Designing a minibinder against Ophiocordyceps australis lysozyme

A phenylalanine on one of the target's helices is the landmark of this site, with leucines and arginines on the surrounding helices. The target is a lysozyme from Ophiocordyceps australis, or possibly one domain of it, and the binder is a helical protein of 94 residues. Every structure and binding outcome here comes from computation, and nothing has been measured.

Target sequence: MGTCAVLRRVLMSSFLSRLVAQDCIATATGSGVTINANEYGAIVSWAFNVGCPAARSSTLIRRLNRDESPQTVISEELPKWNKGNGKVLPGLVRRRRAEVELAEKPTSDPGLPAAGC

Starting binder: DDDDNDGYIFLILQMYSFERKIFSLLASVVENLSDEQIIEMEERLEKKFEEVKKKFNEAMDGDDSEPDEEEIEEFNKAMEDMMKEVEEIVKEAS

In silico complex, binder last:
Amino acid sequence: MGTCAVLRRVLMSSFLSRLVAQDCIATATGSGVTINANEYGAIVSWAFNVGCPAARSSTLIRRLNRDESPQTVISEELPKWNKGNGKVLPGLVRRRRAEVELAEKPTSDPGLPAAGC
Amino acid sequence: DDDDNDGYIFLILQMYSFERKIFSLLASVVENLSDEQIIEMEERLEKKFEEVKKKFNEAMDGDDSEPDEEEIEEFNKAMEDMMKEVEEIVKEAS
Repeated sequence: MGTCAVLRRVLMSSFLSRLVAQDCIATATGSGVTINANEYGAIVSWAFNVGCPAARSSTLIRRLNRDESPQTVISEELPKWNKGNGKVLPGLVRRRRAEVELAEKPTSDPGLPAAGC
Repeated sequence: DDDDNDGYIFLILQMYSFERKIFSLLASVVENLSDEQIIEMEERLEKKFEEVKKKFNEAMDGDDSEPDEEEIEEFNKAMEDMMKEVEEIVKEAS
């Protein structure tokens, strides 16, 4: 993916943009944000859980857009998202931990900026 | 320690890989589709992808040390169902 012709068709299809939570995160982050594939996968899993509107307005995304270290931002912000209906849920505590653990695994594979255009 | 969440990390990587595969397949044919055909594709896939996301979230939201096997199977079936529909769309567009 990443050719400009294909991207133009995807922009005409709002479904393909909503289909991939990575598109939600990619559009919410500035062009200078660089994160690897494991960091991106963790953030995408989180966005699936909390929903794109909440993810886009989060302190996590604002800190990434201020060029703070992705490792610091992810490890500090994700654990805060552990509640349902105002109550800490053990399943969410564990899920956030798993997402942080993934992000902490080193990789040379890029996540953002997206390859291509 | 880090190995305690391996089952859940695997689910995250499966979902990420599924999304990339779906996107790659659809992107390979989108230039062949009219705007009307793209709308039809959206109609065919929207509910199936919502079901995939729902099952992913259900498998991830447990508080056990490992994901529940029945929830994993339901997630796999939702992904398979959507992939079959995507493959039909690609075949029709080829």

Each variant is made from the current lead, initially the starting binder, and compared with it. All mutations are in the binder.

1. What happens with tyrosine 16 to threonine, glutamate 42 to tyrosine and methionine 60 to tyrosine? Result: The variant scores far below the current lead and is dropped. In the lead, Tyr16 rests against target Gln22 and Tyr40, Glu42 contacts target Ser13 and Phe15, and Met60 meets target Arg94 and Arg95. The variant has no reliable pose, so the damage cannot be traced to any one mutation.

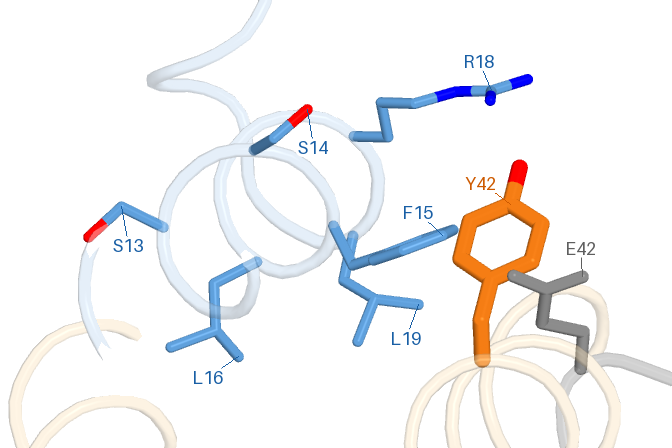
Glutamate 42 to tyrosine near target Ser13, Phe15 and Arg18, with the old side chain gray, the new one orange and target residues blue. The close-ups each come from a single predicted structure, whose polar contacts are dashed; the text goes by what most predictions agree on, which may be fewer bonds.

2. How does isoleucine 12 to histidine, in the first helix, fare? Result: Predicted binding is far weaker, and Ile12 stays. The isoleucine fits against target Ser45, Glu99 and Leu102, whereas the histidine variant finds no convincing placement. A flat, polar ring probably suits this space poorly compared with a branched hydrocarbon.

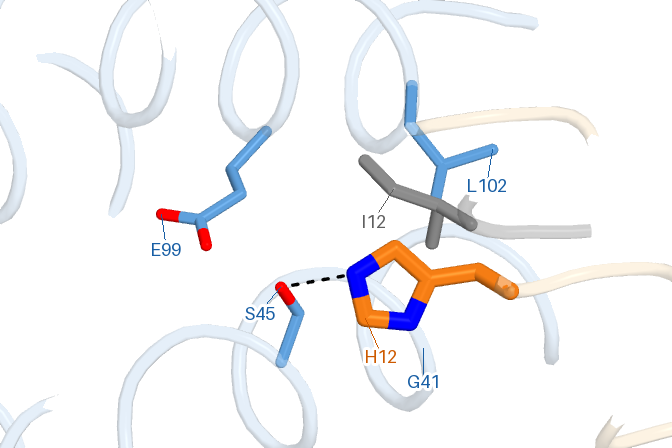
Isoleucine 12 to histidine, with target Gly41, Ser45, Glu99 and Leu102.

3. What comes of aspartate 35 to phenylalanine, glutamate 42 to asparagine and glutamate 46 to phenylalanine, all in the second helix? Result: The variant scores about level with the current lead, which is retained. Phe35 gives up a salt bridge to target Arg9 and finds no lasting partner. Asn42 and Phe46 trade the glutamates' contacts around target Phe15 for target Leu16 and Leu19, respectively. Gains and losses may cancel.

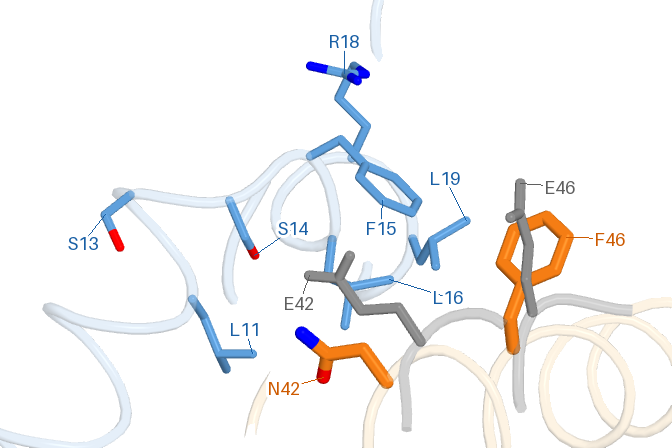
Glutamate 42 to asparagine and glutamate 46 to phenylalanine, with target Phe15, Leu16 and Leu19.

4. Does methionine 15 to leucine, in the first helix, make a difference? Result: Predicted binding hardly changes, and Met15 remains. Both side chains lie against target Phe48. They are nonpolar and similar in size, so either seems able to cover the ring.

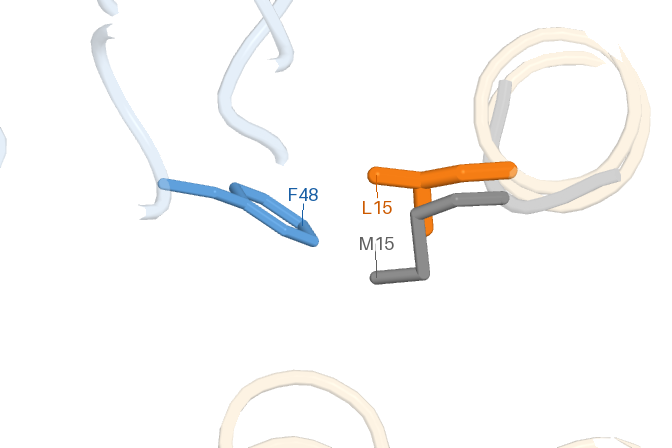
Methionine 15 to leucine beside target Phe48.

5. What about glutamate 46 to asparagine on its own? Result: The two designs score about the same, so the lead stands. Glu46 leans on target Phe15, which the shorter asparagine only grazes, and binder Phe49 loses touch with target Phe48. The glutamate's contact appears to contribute little.

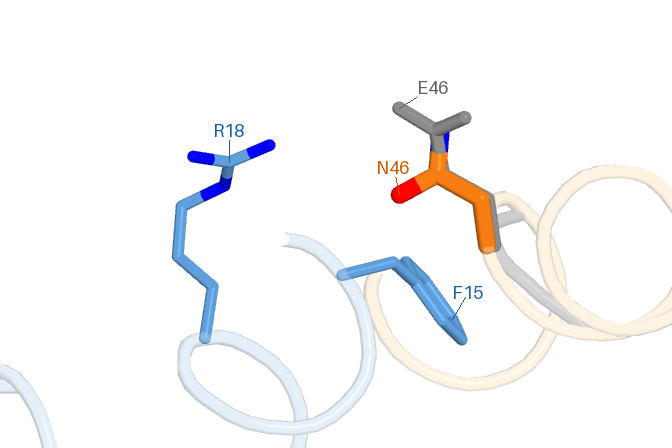
Glutamate 46 to asparagine near target Phe15 and Arg18.

6. What is the effect of isoleucine 9 to threonine, glutamate 42 to leucine and leucine 45 to asparagine? Result: This variant is predicted to bind more weakly and is set aside. Ile9 spans target Glu101, Leu102 and Lys105, but threonine reaches only Leu102. Leu42 keeps target Phe15 without the hydrogen bond to target Ser13, while Asn45 leaves Phe15 and just brushes target Leu19. Reduced nonpolar packing is a plausible cause, though no mutation is isolated.

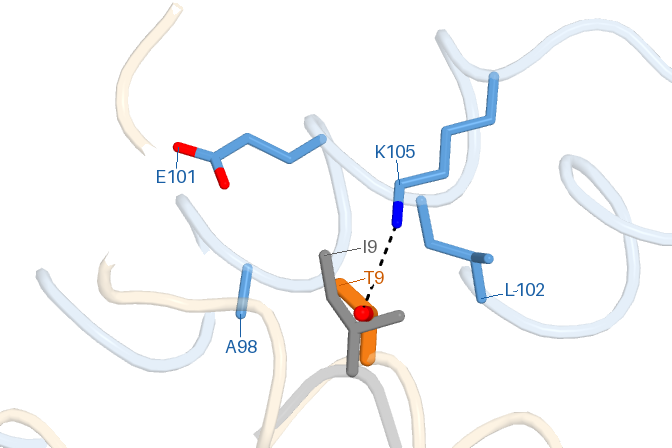
Isoleucine 9 to threonine, with target Glu101, Leu102 and Lys105.

7. How does phenylalanine 23 to arginine, in the first helix, compare? Result: It scores above the current lead and takes its place. The phenylalanine sits against target Met1, Val10 and Val20. The arginine instead lies along target Leu16 and forms a salt bridge with target Asp23, while binder Glu19 gains contact with target Val20 and Ala21. Arginine probably suits this spot because its long stem can pack while its tip pairs with the acid.

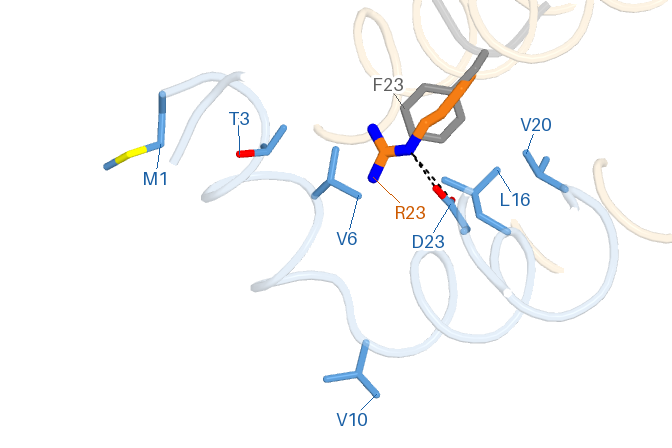
Phenylalanine 23 to arginine, with target Met1, Val10, Leu16, Val20 and Asp23.

8. What does asparagine 5 to leucine, near the binder's N-terminus, do? Result: Predicted binding is essentially unchanged, and Asn5 is kept. Asparagine touches target Ala98 and hydrogen bonds to target Glu101. Leucine cannot make that bond but spreads across target Arg94, Arg97, Ala98 and Glu101. The broader packing may simply offset the lost bond.

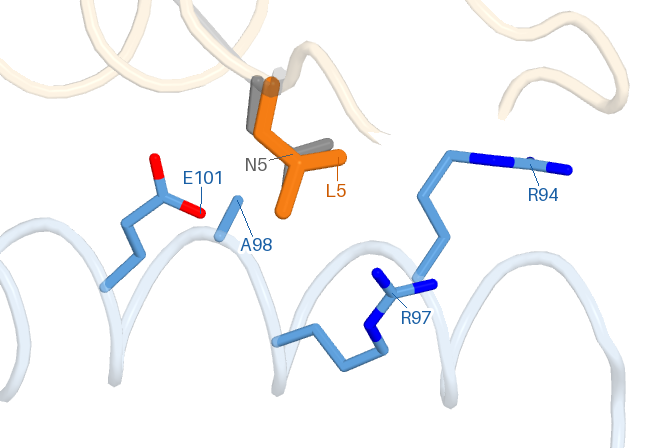
Asparagine 5 to leucine, with target Arg94, Arg97, Ala98 and Glu101.

9. What follows from phenylalanine 49 to glutamate, in the second helix? Result: The variant falls far below the current lead and is discarded. Phe49 nestles among target Leu19, Val20 and Phe48. With glutamate the binder adopts a different pose, placing this residue against target Leu11 and Phe15. A short side chain with a negative charge is probably hard to accommodate in the original nonpolar patch.

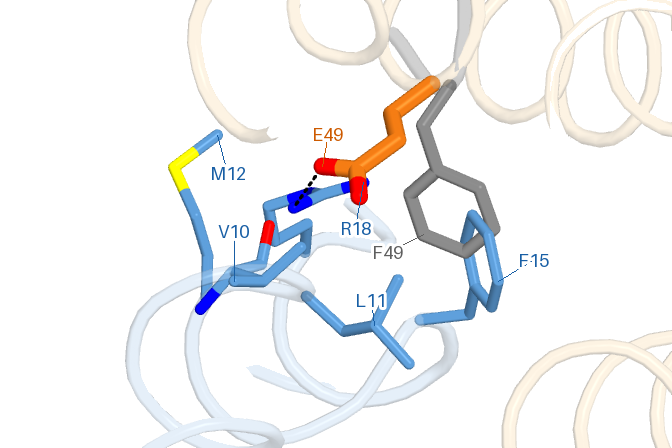
Phenylalanine 49 to glutamate near target Leu11 and Phe15, with the old binder laid onto the new pose.

10. How do phenylalanine 49 to arginine, phenylalanine 56 to tyrosine and asparagine 57 to aspartate perform together? Result: Binding is predicted to be tighter, and all three pass into the new lead. Arg49 still lies against target Leu19 and Phe48 and adds a hydrogen bond to the Leu19 backbone. Unlike glutamate, it has a long stem and a tip that donates hydrogen bonds. Tyr56 keeps the contact with Phe48 and turns simple packing on target Ser45 into a hydrogen bond. Asp57 replaces hydrogen bonds to the Phe48 backbone and target Arg95 with one to target Asn49 and a salt bridge to Arg95. Adding polar partners while preserving packing may explain the gain, but the credit belongs to the set.

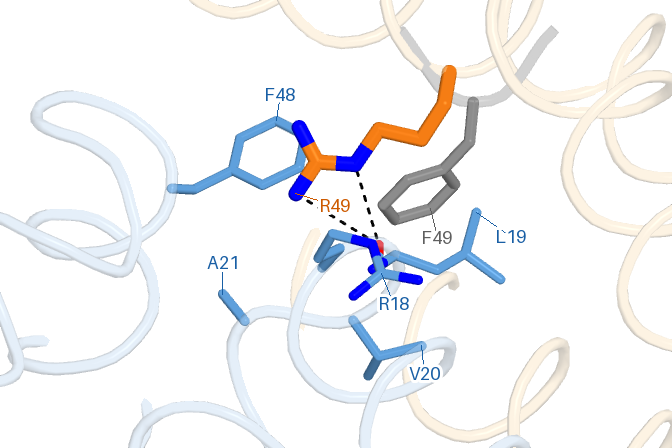
Phenylalanine 49 to arginine, with target Leu19, Val20 and Phe48.

11. What happens with isoleucine 9 to tyrosine, methionine 41 to threonine and glutamate 42 to methionine? Result: The variant is predicted to bind much more weakly, leaving the lead in place. Tyr9 keeps target Glu101 and Leu102, adds target Ala98 and Lys105, and hydrogen bonds to Glu101, but binder Leu13 loses Leu102. Thr41 gives up methionine's packing against target Met12 and Phe15. Met42 stays on Phe15 but lacks the salt bridge that Glu42 now makes with target Arg18. These losses may outweigh anything the tyrosine adds.

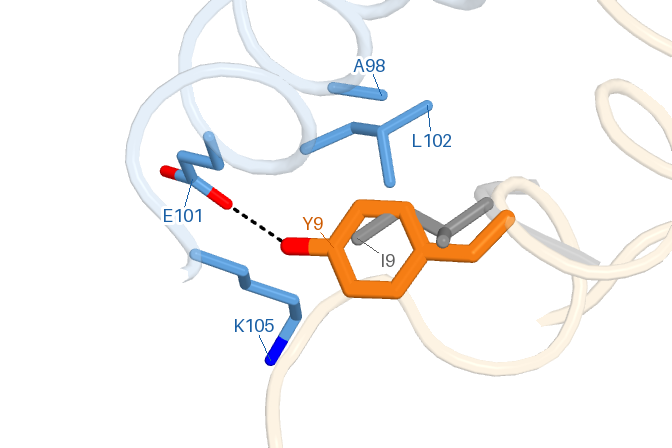
Isoleucine 9 to tyrosine, with target Ala98, Glu101, Leu102 and Lys105.

12. What about methionine 15 to lysine, arginine 49 to tryptophan and lysine 53 to glutamine? Result: This combination scores far below the current lead and is not kept. Lys15 and Gln53 scarcely reach target Phe48, which both of their predecessors cover, and the hydrogen bond from Lys53 to the backbone of target Asn49 disappears. Trp49 touches target Phe15, Arg18, Leu19 and Phe48 but loses arginine's bond to the Leu19 backbone. Thinner coverage of Phe48 and the missing bonds are likely contributors.

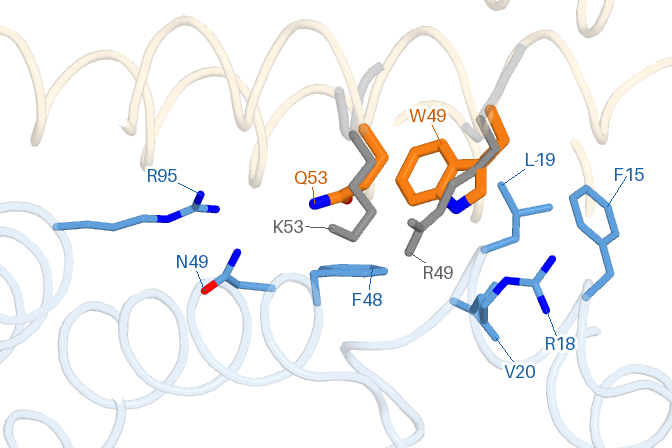
Arginine 49 to tryptophan and lysine 53 to glutamine, with target Phe15, Leu19, Phe48 and Asn49.

13. What comes of asparagine 5 to tryptophan, aspartate 6 to tryptophan and methionine 82 to valine? Result: Much weaker binding is predicted, so the lead is unchanged. Trp5 covers the same target residues as leucine in variant 8 and likewise loses the hydrogen bond to target Glu101. Trp6 makes no stable contact, where aspartate only skims target Lys105. In the third helix, Val82 loses methionine's contact with target Leu19, and binder Ile38 also leaves target Leu11 and Phe15. The loosened nonpolar patch may matter, but the cause is unresolved.

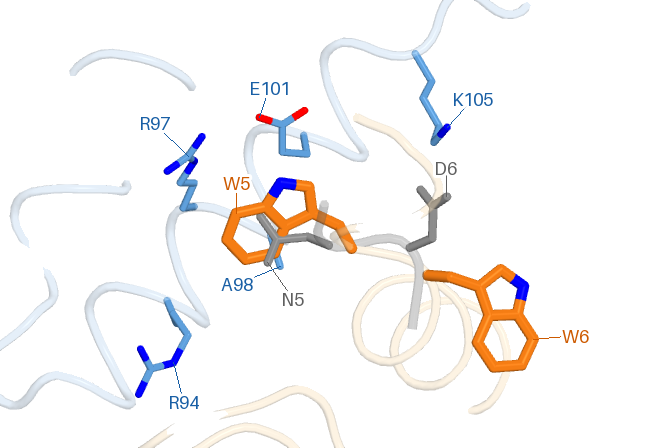
Asparagine 5 to tryptophan and aspartate 6 to tryptophan, with target Arg94, Arg97, Glu101 and Lys105.

14. How do glutamate 42 to lysine, methionine 60 to isoleucine and aspartate 63 to glutamate fare? Result: They score far below the current lead and are dropped. Ile60 preserves contact with target Arg95, and Glu63, in the loop, keeps target Pro90 while adding a backbone hydrogen bond with target Arg94. Lys42 remains on target Phe15 but replaces the salt bridge to target Arg18 with a like charge. Repulsion is a reasonable suspect, though it is not tested alone.

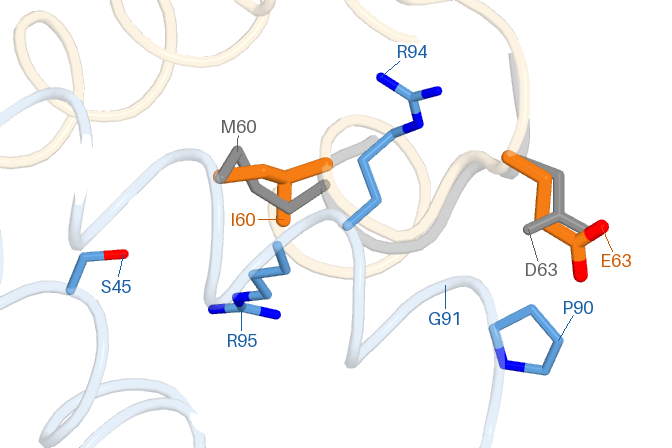
Aspartate 63 to glutamate and methionine 60 to isoleucine, with target Pro90, Arg94 and Arg95.

15. What is the effect of methionine 15 to valine, aspartate 57 to tryptophan and aspartate 64 to glutamine? Result: Predicted binding is far weaker, and none is carried forward. In the lead, Met15 covers target Phe48, Asp57 pairs with target Asn49 and Arg95, and Asp64 has a backbone hydrogen bond with target Arg94. No dependable pose emerges for the variant. Tryptophan cannot form the salt bridge and valine has less reach than methionine, so either could contribute.

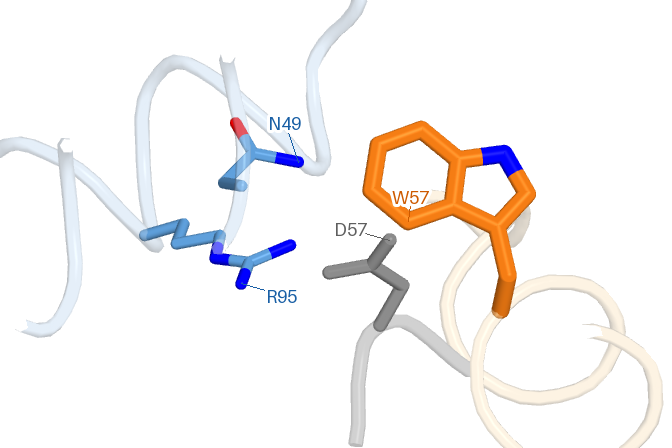
Aspartate 57 to tryptophan near target Asn49 and Arg95, with the variant laid onto the earlier design's pose.

16. What follows from aspartate 3 to serine, methionine 15 to leucine and aspartate 64 to lysine? Result: The variant scores above the current lead and replaces it. Neither residue at position 3 holds a steady contact, Leu15 covers target Phe48 as methionine does, and Lys64 retains the backbone hydrogen bond with target Arg94. The contacts do not explain the gain, and leucine alone makes little difference in variant 4.

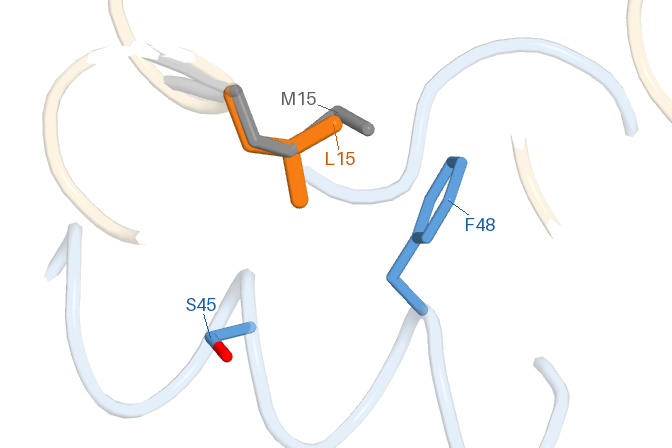
Methionine 15 to leucine, with target Ser45 and Phe48.

Variant 16 is the best design overall, carrying Ser3, Leu15, Arg23, Arg49, Tyr56, Asp57 and Lys64. It scores far above the starting binder, and its interface is predicted with confidence.

Final binder: DDSDNDGYIFLILQLYSFERKIRSLLASVVENLSDEQIIEMEERLEKKREEVKKKYDEAMDGDKSEPDEEEIEEFNKAMEDMMKEVEEIVKEAS

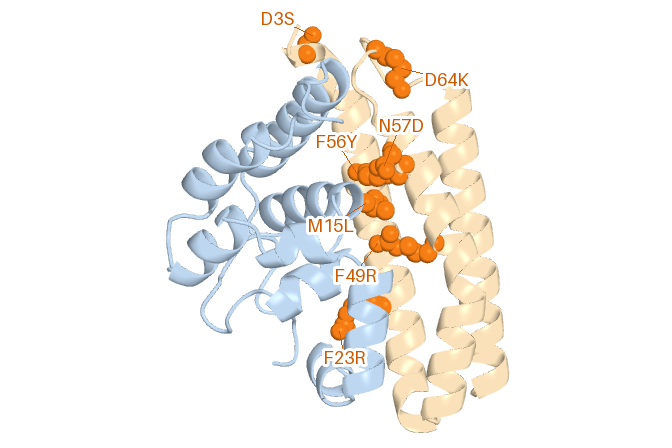
The whole final complex, with the target pale blue, the binder pale orange and side chains that differ from the start as orange spheres.

What does this target want from a binder? The predictions favor nonpolar packing bordered by well-matched polar groups. Target Phe48 is covered by leucine or methionine at binder position 15, together with Val52, Tyr56 and the stems of Arg49 and Lys53. Binder Ile9, Ile12 and Leu13 meet target Leu102, while binder Ile38, Met41, Leu45 and Met82 cover the patch around target Met12, Phe15 and Leu19.

Among polar contacts, the clearest support is for binder Arg23 opposite target Asp23. Arg49, Tyr56 and Asp57 are favored as a group, bonding to the target's Leu19 backbone, Ser45 and Arg95, respectively. Binder Glu42 pairs with target Arg18, although its contribution is never isolated.

The predictions argue against histidine at binder position 12 and glutamate at 49. Less directly, they discourage combinations that uncover target Phe48, shorten the binder's nonpolar side chains or put a positive charge beside target Arg18. Binder positions 5 and 46 tolerate some change, and touching more target residues does not by itself improve predicted binding.